# Shaping a nanobody against a Flavobacterium sorting-domain protein

The starting design was a nanobody that lay against a patch of strands on a T9SS type A sorting domain-containing protein from Flavobacterium hydrocarbonoxydans.

Target: MTTKDGQVLQTCNTQLTLKSSYEAKLYPNPVQPGQTITVEADFPAEELETLQISIYSLSGKLIKTLKTSTSKTEIALPQATEGSTYLVLLQTANIKKSLKVIVNK

Starting nanobody: QVQLVESGGGLVQPGGSLRLSCAASGFTLSSHANYWVRQAPGKGPEWLSHMSAGSNSAKYTDSVKGRFTISRDNAKNTLYLQMNSLKPDDTAVYYCVAYPDTPSASSYWGQGTQVTVSS

Folding the sequences together gives this model.
């Protein structure tokens, strides 16, 4: 739901957020070509054991893929990565999540 | 609770048609970028088609352009994929994916619906 920053809500609102779909995030975003991004996956440990992270262009071209078992993964972007928006797919046995990353020119 | 549920898959002969549906709950589809993604056995995912947030313009990959049509019914909060002239190569699990308008937030994925094109 909305969780951005408890933004504006007055008083009686609680900050409780149900984990109905496991969360992931990526930073820095935007990032410079050839630099490292960090992907965080707030997933159960048993799901992390099968975690695969893949980066695709918007046209579907695979840029990079790797397997990891940790909740925090540093990924070096290839120097030839062109400035644009890319899709980062996080996939486990039972979880699929994706993130957008913007690579500066 | 946010949920995407695909339906409409099944077995169909080459040249046939199917209409996939993706019902969303817990959020408004039109405030998100909406994609159809398929994954065939032993292959990587393929982002086939999408509609941008707040827009009814649609984009397609070359492999499905002219055969598949993405659409959205905002009153029903449902995304559709009309698939015509189906080929065996279209056999895959088809997923509905929604990207929040917040750059740091992850996407929502459905569980997928199987489409099998075989004689």
């Amino acid at each position: 739901m909305t969780t951005k920053d408890g933004q504006v809500l007055q008083t009686c609102n609680t900050q409780l957020t149900l984990k109905s779909s496991y969360e992931a995030k990526l930073y820095p975003n935007p990032v410079q070509p050839g630099q490292t991004i960090t992907v965080e996956a707030d997933f159960p440990a048993e799901e992390l054991e099968t975690l695969q992270i893949s980066i695709y262009s918007l046209s579907g071209k695979l840029i990079k893929t790797l397997k990891t078992s940790t909740s925090k993964t540093e990924i070096a972007l290839p120097q030839a990565t062109e400035g644009s928006t890319y899709l980062v797919l996080l996939q486990t046995a039972n979880i699929k999540k994706s993130l957008k990353v913007i690579v500066n020119k | 609770q946010v949920q995407l549920v695909e339906s409409g898959g099944g077995l169909v002969q080459p040249g046939g048609s199917l209409r996939l549906s993706c019902a969303a709950s817990g959020f408004t589809l039109s405030s998100h970028a909406n994609y159809w993604v398929r994954q065939a056995p032993g292959k990587g995912p393929e982002w086939l088609s999408h509609m941008s947030a707040g827009s009814n313009s649609a984009k397609y990959t070359d492999s499905v352009k002219g055969r598949f049509t993405i659409s959205r019914d905002n009153a029903k909060n449902t995304l559709y994929l009309q698939m015509n002239s189906l080929k065996p190569d279209d056999t895959a699990v088809y997923y509905c994916v929604a990207y929040p308008d917040t750059p740091s937030a992850s996407s929502y994925w459905g569980q997928g619906t199987q489409v099998t094109v075989s004689s």

All structures and binding outcomes here are predictions, with no measurements behind them. Numbering is sequential along each chain and follows no antibody scheme.

The binder's framework residues P45, W47, Y95 and W109 covered target Y56, L87, L89 and K96. Its CDR3 loop ran along target K97 to K100, with binder S107 pairing backbone to backbone with target S98. Each variant was compared with the parent, the best design up to that point.

## A33D, Y99H and S106L

Binder A33, in CDR1, grazed target K100. In CDR3, Y99 lay against target L87 and S98 to K100, and S106 against target A24, K97 and L99. The variant outperformed the start in silico and became the parent.

D33 formed a salt bridge with target K100, H99 kept the tyrosine's contacts, including a hydrogen bond to target S98, and L106 extended to target E23. Charge pairing and a larger nonpolar surface may both have helped.

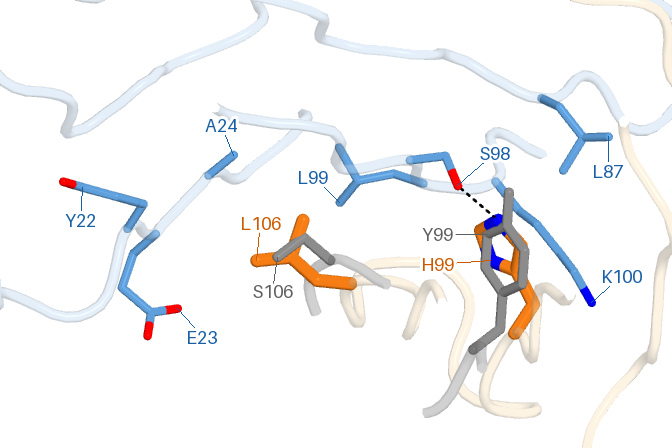
S106L and Y99H near target A24, L87, S98 and L99, with old side chains in gray, new ones in orange and target residues in blue. In every panel, a dashed line is a polar contact in that particular model; some don't hold up in repeat predictions, and the text doesn't count them.

## P103A, S104Y and L106F

Within CDR3, P103 rested on target I102, S104 brushed target N29 and L99, and L106 spanned target E23, A24, K97 and L99. Predicted affinity fell.

A103 lost its hold on the target, Y104 only skimmed target L99, and F106 no longer reached target E23. The aromatic rings apparently added bulk without useful contact.

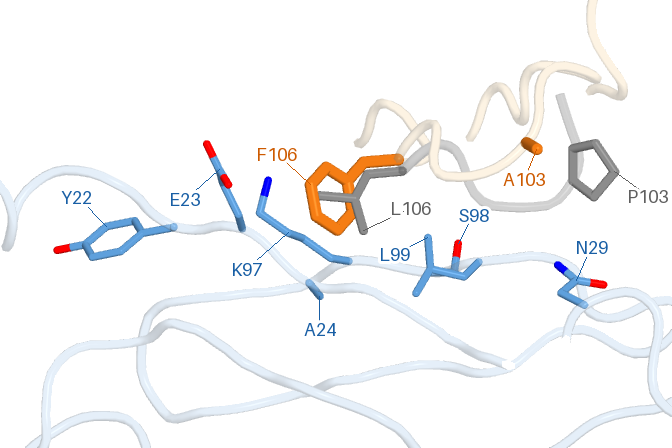
L106F and P103A beside target A24, N29, K97 and L99.

## Y35Q, S57D and S107A

Binder Y35 touched target L87, S57 had no stable partner, and S107 bonded to target S98 through side chain and backbone. These mutations were predicted to boost binding greatly and were carried forward.

Q35 still met target L87, D57 remained free, and A107 kept only the backbone pairing. Binder W47 gained target S98, while H50 and K59 gained target L58. Smaller side chains may have let this face settle closer, and the serine hydroxyl seemed dispensable.

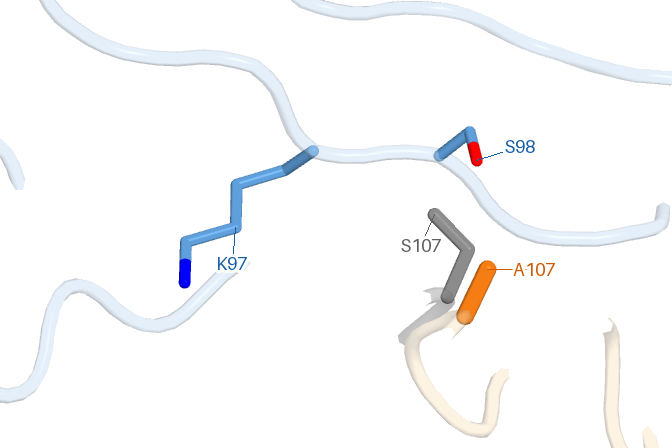
S107A next to target K97 and S98.

## K59Q, D101A and P103G

In the new parent, binder K59 leaned on target L58 and S59, D101 formed a salt bridge with target K100, and P103 sat against target N29 and I102. The predicted effect was strongly negative.

Q59 and G103 retained only faint contacts, and A101 held target K100 by a backbone hydrogen bond. Losing packing and a charge pair together probably accounted for the drop.

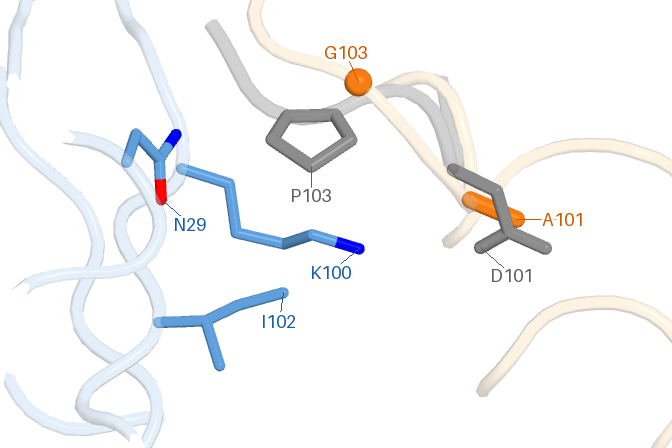
P103G and D101A with target N29, K100 and I102.

## H99Q, D101W and A107H

Binder H99 lay over target L87 and S98 to K100, D101 paired with target K100, and A107 with the target S98 backbone. This variant underperformed badly in silico.

It could not be placed reliably, leaving its contacts unknown. A histidine may have crowded the paired backbones, though either other mutation could have been responsible.

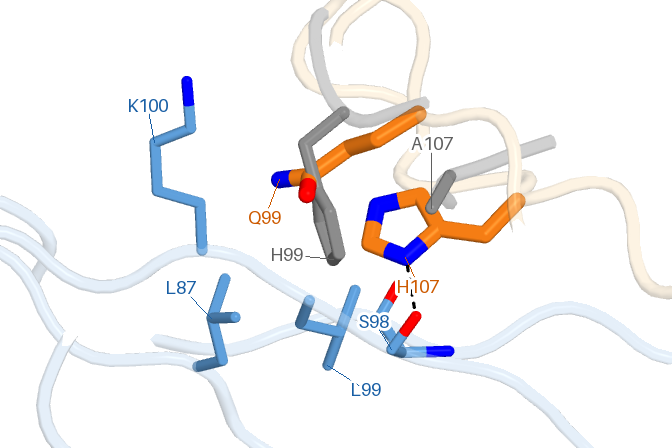
A107H and H99Q near target L87, S98, L99 and K100.

## Q35K, V97A and P103V

Binder Q35 contacted target L87, V97 grazed target S98, and P103 met target N29 and I102. Predicted affinity fell sharply.

No trustworthy binding arrangement emerged. One possible cause was the added positive charge, facing a leucine on a patch already rich in lysines.

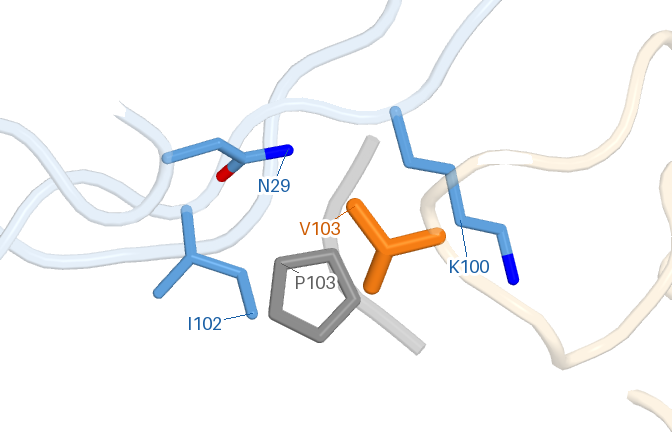
P103V beside target N29, K100 and I102.

## P100G and S104V

Binder P100 lightly touched target K100, while S104 hydrogen-bonded to target N29 and the L26 backbone. The pair was predicted to impair binding severely.

The modelled complex was too uncertain to read. Glycine loosens a backbone and valine lacks a hydroxyl, so CDR3 may have lost both shape and anchorage.

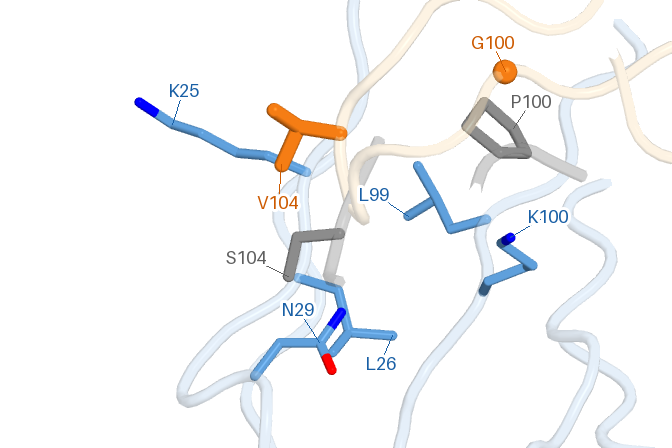
S104V and P100G near target L26, N29 and K100.

## Q35Y, P100L and L106I

Binder Q35 rested on target L87, P100 skimmed target K100, and L106 lay against target K97 and L99. The variant fell far behind the parent in silico.

The binder shifted. The restored Y35 touched target L87, but L100 and I106 had no lasting contacts, and binder H99 left target L87. Removing a proline and branching closer to the backbone may have reshaped CDR3.

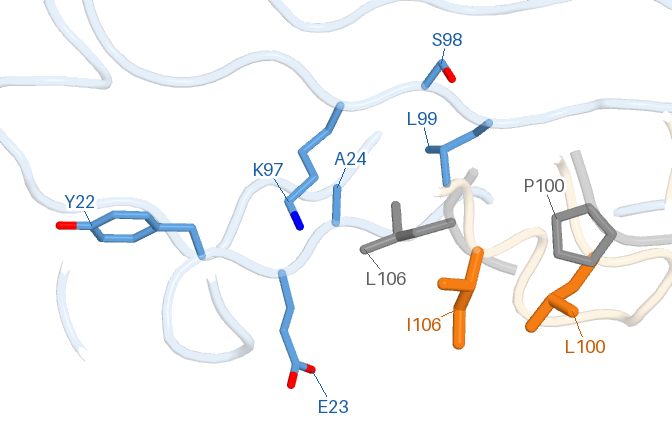
L106I and P100L with target A24, K97 and L99.

## D101S and L106M

Binder D101 supplied a salt bridge to target K100, and L106 covered target K97 and L99. Here the predicted effect was negative.

S101 scarcely reached the lysine, and binder P103 lost target N29. M106 added target E23 and A24, but its wider reach apparently did not offset those losses.

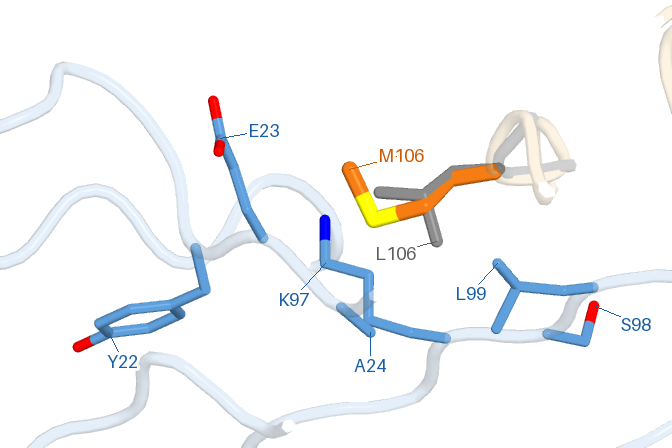
L106M among target E23, A24, K97 and L99.

## H50Y, S104F and A107V

Binder H50, in CDR2, touched target L58, S104 bonded to target L26 and N29, and A107 paired with target S98. The mutations were predicted to diminish binding greatly.

The variant found no dependable position. Every replacement was larger, so crowding was plausible, as was the cost of losing the serine's hydrogen bonds.

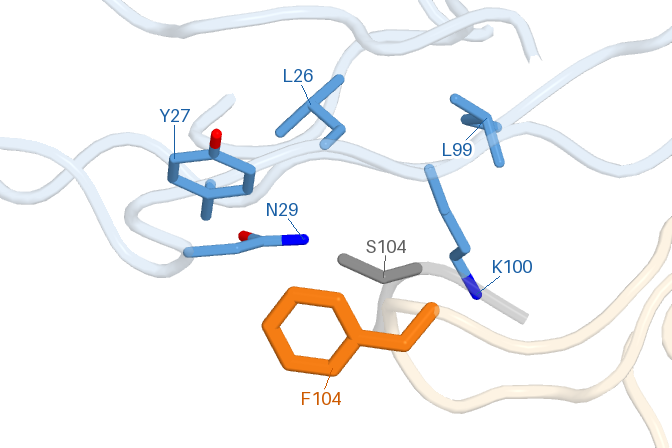
S104F near target L26, Y27 and N29.

## T102D and A105L

In CDR3, T102 had no regular partner and A105 brushed target S98 and L99. Predicted affinity rose, and this variant became the parent.

D102 stayed free and L105 only grazed target L99, so their own contacts did not explain the gain. Binder P100 acquired a backbone hydrogen bond to target K100 while D101 lost its salt bridge, suggesting that the loop had adjusted.

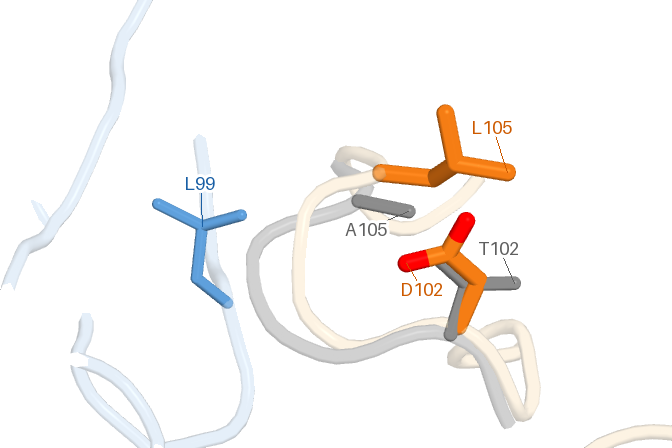
A105L and T102D with target L99.

## H50L and H99M

Binder H50 lay on target L58, while H99 covered target L87 and S98 to K100 and hydrogen-bonded to target S98. Replacing both was predicted to impair binding heavily.

No credible complex resulted. Leucine and methionine offer nonpolar surface, but perhaps could not replace a flat ring able to hydrogen-bond.

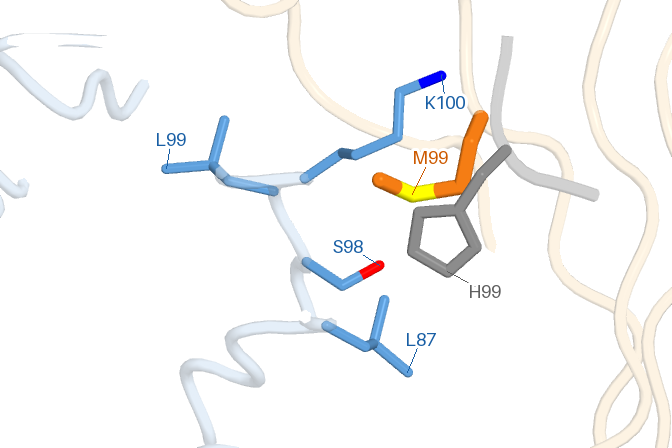
H99M beside target L87, S98, L99 and K100.

## H32Y, L106S and A107S

Binder H32 made no consistent contact, L106 met target A24, K97 and L99, and A107 paired with target S98. The variant underperformed by a wide margin in silico.

Y32 remained free. The restored serines made hydrogen bonds, S106 to the target A24 backbone and S107 to target S98. However, the leucine's packing vanished, binder H99 left target L87, and binder T61 lost its backbone pairing with target S59. The new polar bonds seemed a poor exchange.

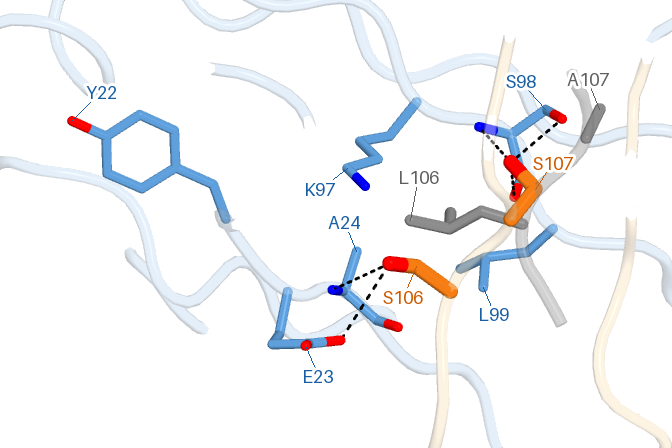
L106S and A107S with target A24, K97, S98 and L99.

## L105G and L106A

Binder L105 skimmed target L99, and L106 pressed against target A24, K97 and L99. Shortening both had a large negative predicted effect.

G105 and A106 made only glancing contacts. Despite new hydrogen bonds from binder T61 and P103, the loss of nonpolar bulk probably dominated.

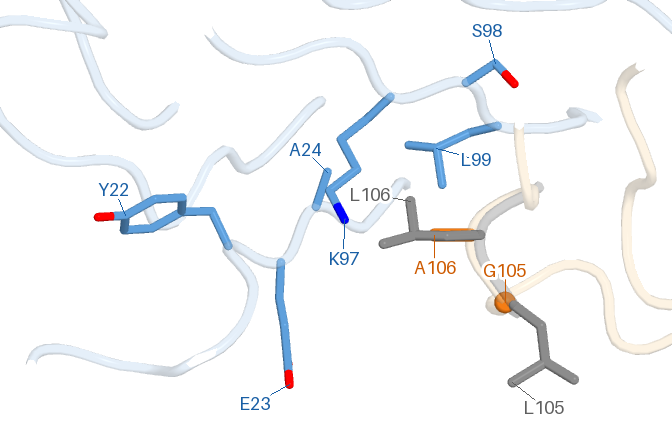
L106A and L105G near target A24, K97 and L99.

## H99S and P103L

Binder H99 spanned target L87 and S98 to K100, and P103 touched target N29 and I102. This pair was predicted to diminish binding.

L103 kept the proline's partners and added target K100, but S99 retained only target K100. The serine was probably too short to fill the ring's place.

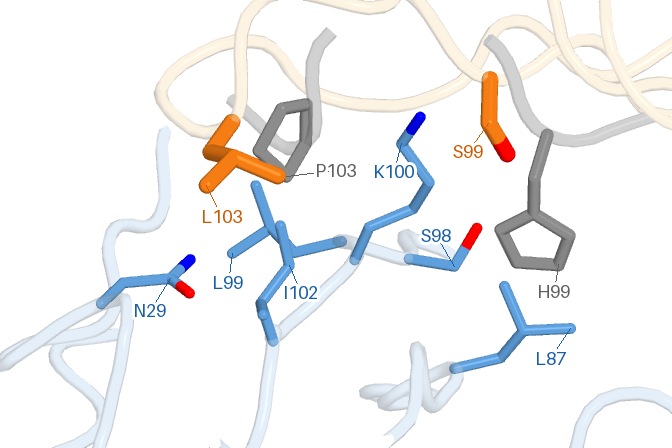
P103L and H99S with target N29, L87, K100 and I102.

## D33N, K59Y and L106F

Binder D33 formed a salt bridge with target K100, K59 met target L58 and S59, and L106 touched target A24, K97 and L99. Predicted affinity fell steeply.

The variant's placement was unreliable. Neutralizing the aspartate may have mattered, but so may either new ring.

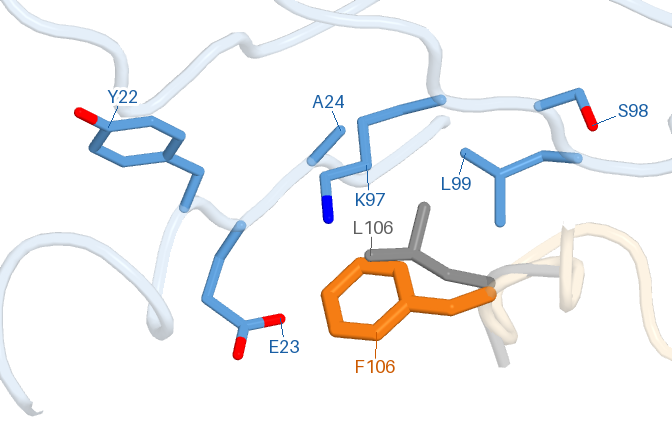
L106F, with the variant overlaid on the earlier design's pose, near target A24, K97 and L99.

## D101N, S104T and L106R

By now binder D101 only brushed target K100 and S104 only grazed target L99, while L106 still lay on target A24, K97 and L99. The variant did far worse than the parent in silico.

No convincing arrangement was found. Arginine beside target K97, together with the loss of an acid, may have made CDR3 too positive.

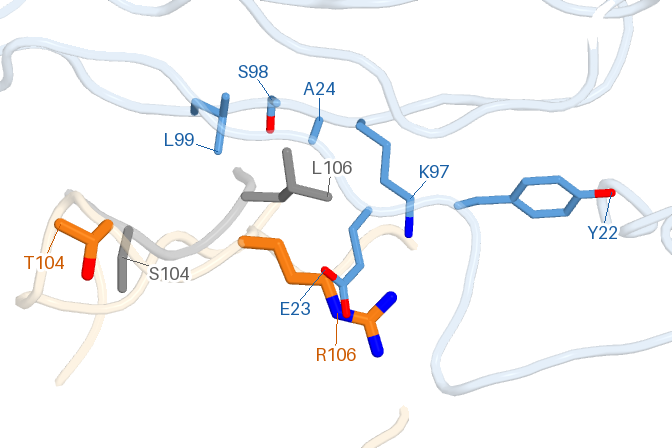
L106R and S104T near target A24, K97 and L99.

## What the target wants

The best design carried A33D, Y35Q, S57D, Y99H, T102D, A105L, S106L and S107A. It far outperformed the start in silico, and its interface was modelled with confidence.

Final nanobody: QVQLVESGGGLVQPGGSLRLSCAASGFTLSSHDNQWVRQAPGKGPEWLSHMSAGSNDAKYTDSVKGRFTISRDNAKNTLYLQMNSLKPDDTAVYYCVAHPDDPSLLAYWGQGTQVTVSS

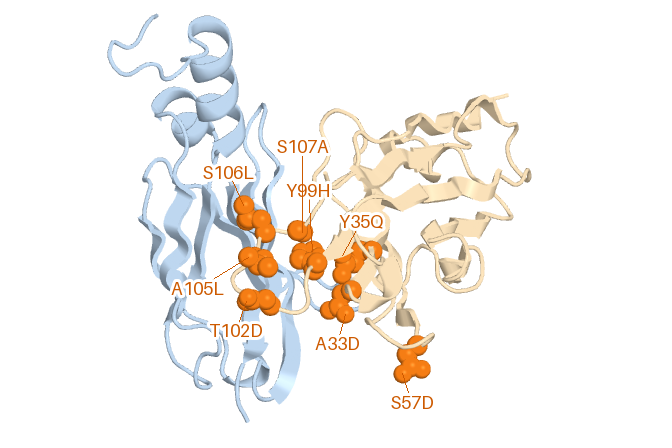
The final complex, with the target pale blue, the binder pale orange and side chains that differ from the start as orange spheres.

Because mutations came in groups, individual preferences remain inferences. The predictions favor keeping the framework's P45, W47, Y95 and W109 over target Y56, L87, L89 and K96, with binder H50 and K59 against target L58 and Q35 against target L87.

They also favor an acid at binder position 33 facing target K100, a hydrogen-bonding ring at 99 over target L87 and S98, leucine at 106 against target A24, K97 and L99, and a small alanine at 107 where the backbone pairs with target S98. Binder prolines 100 and 103 appear worth keeping. The changes to avoid, on these predictions, are added positive charge near the target's lysines, bulk at binder positions 104 and 107, glycines in CDR3, and trading the leucine's packing for hydrogen bonds.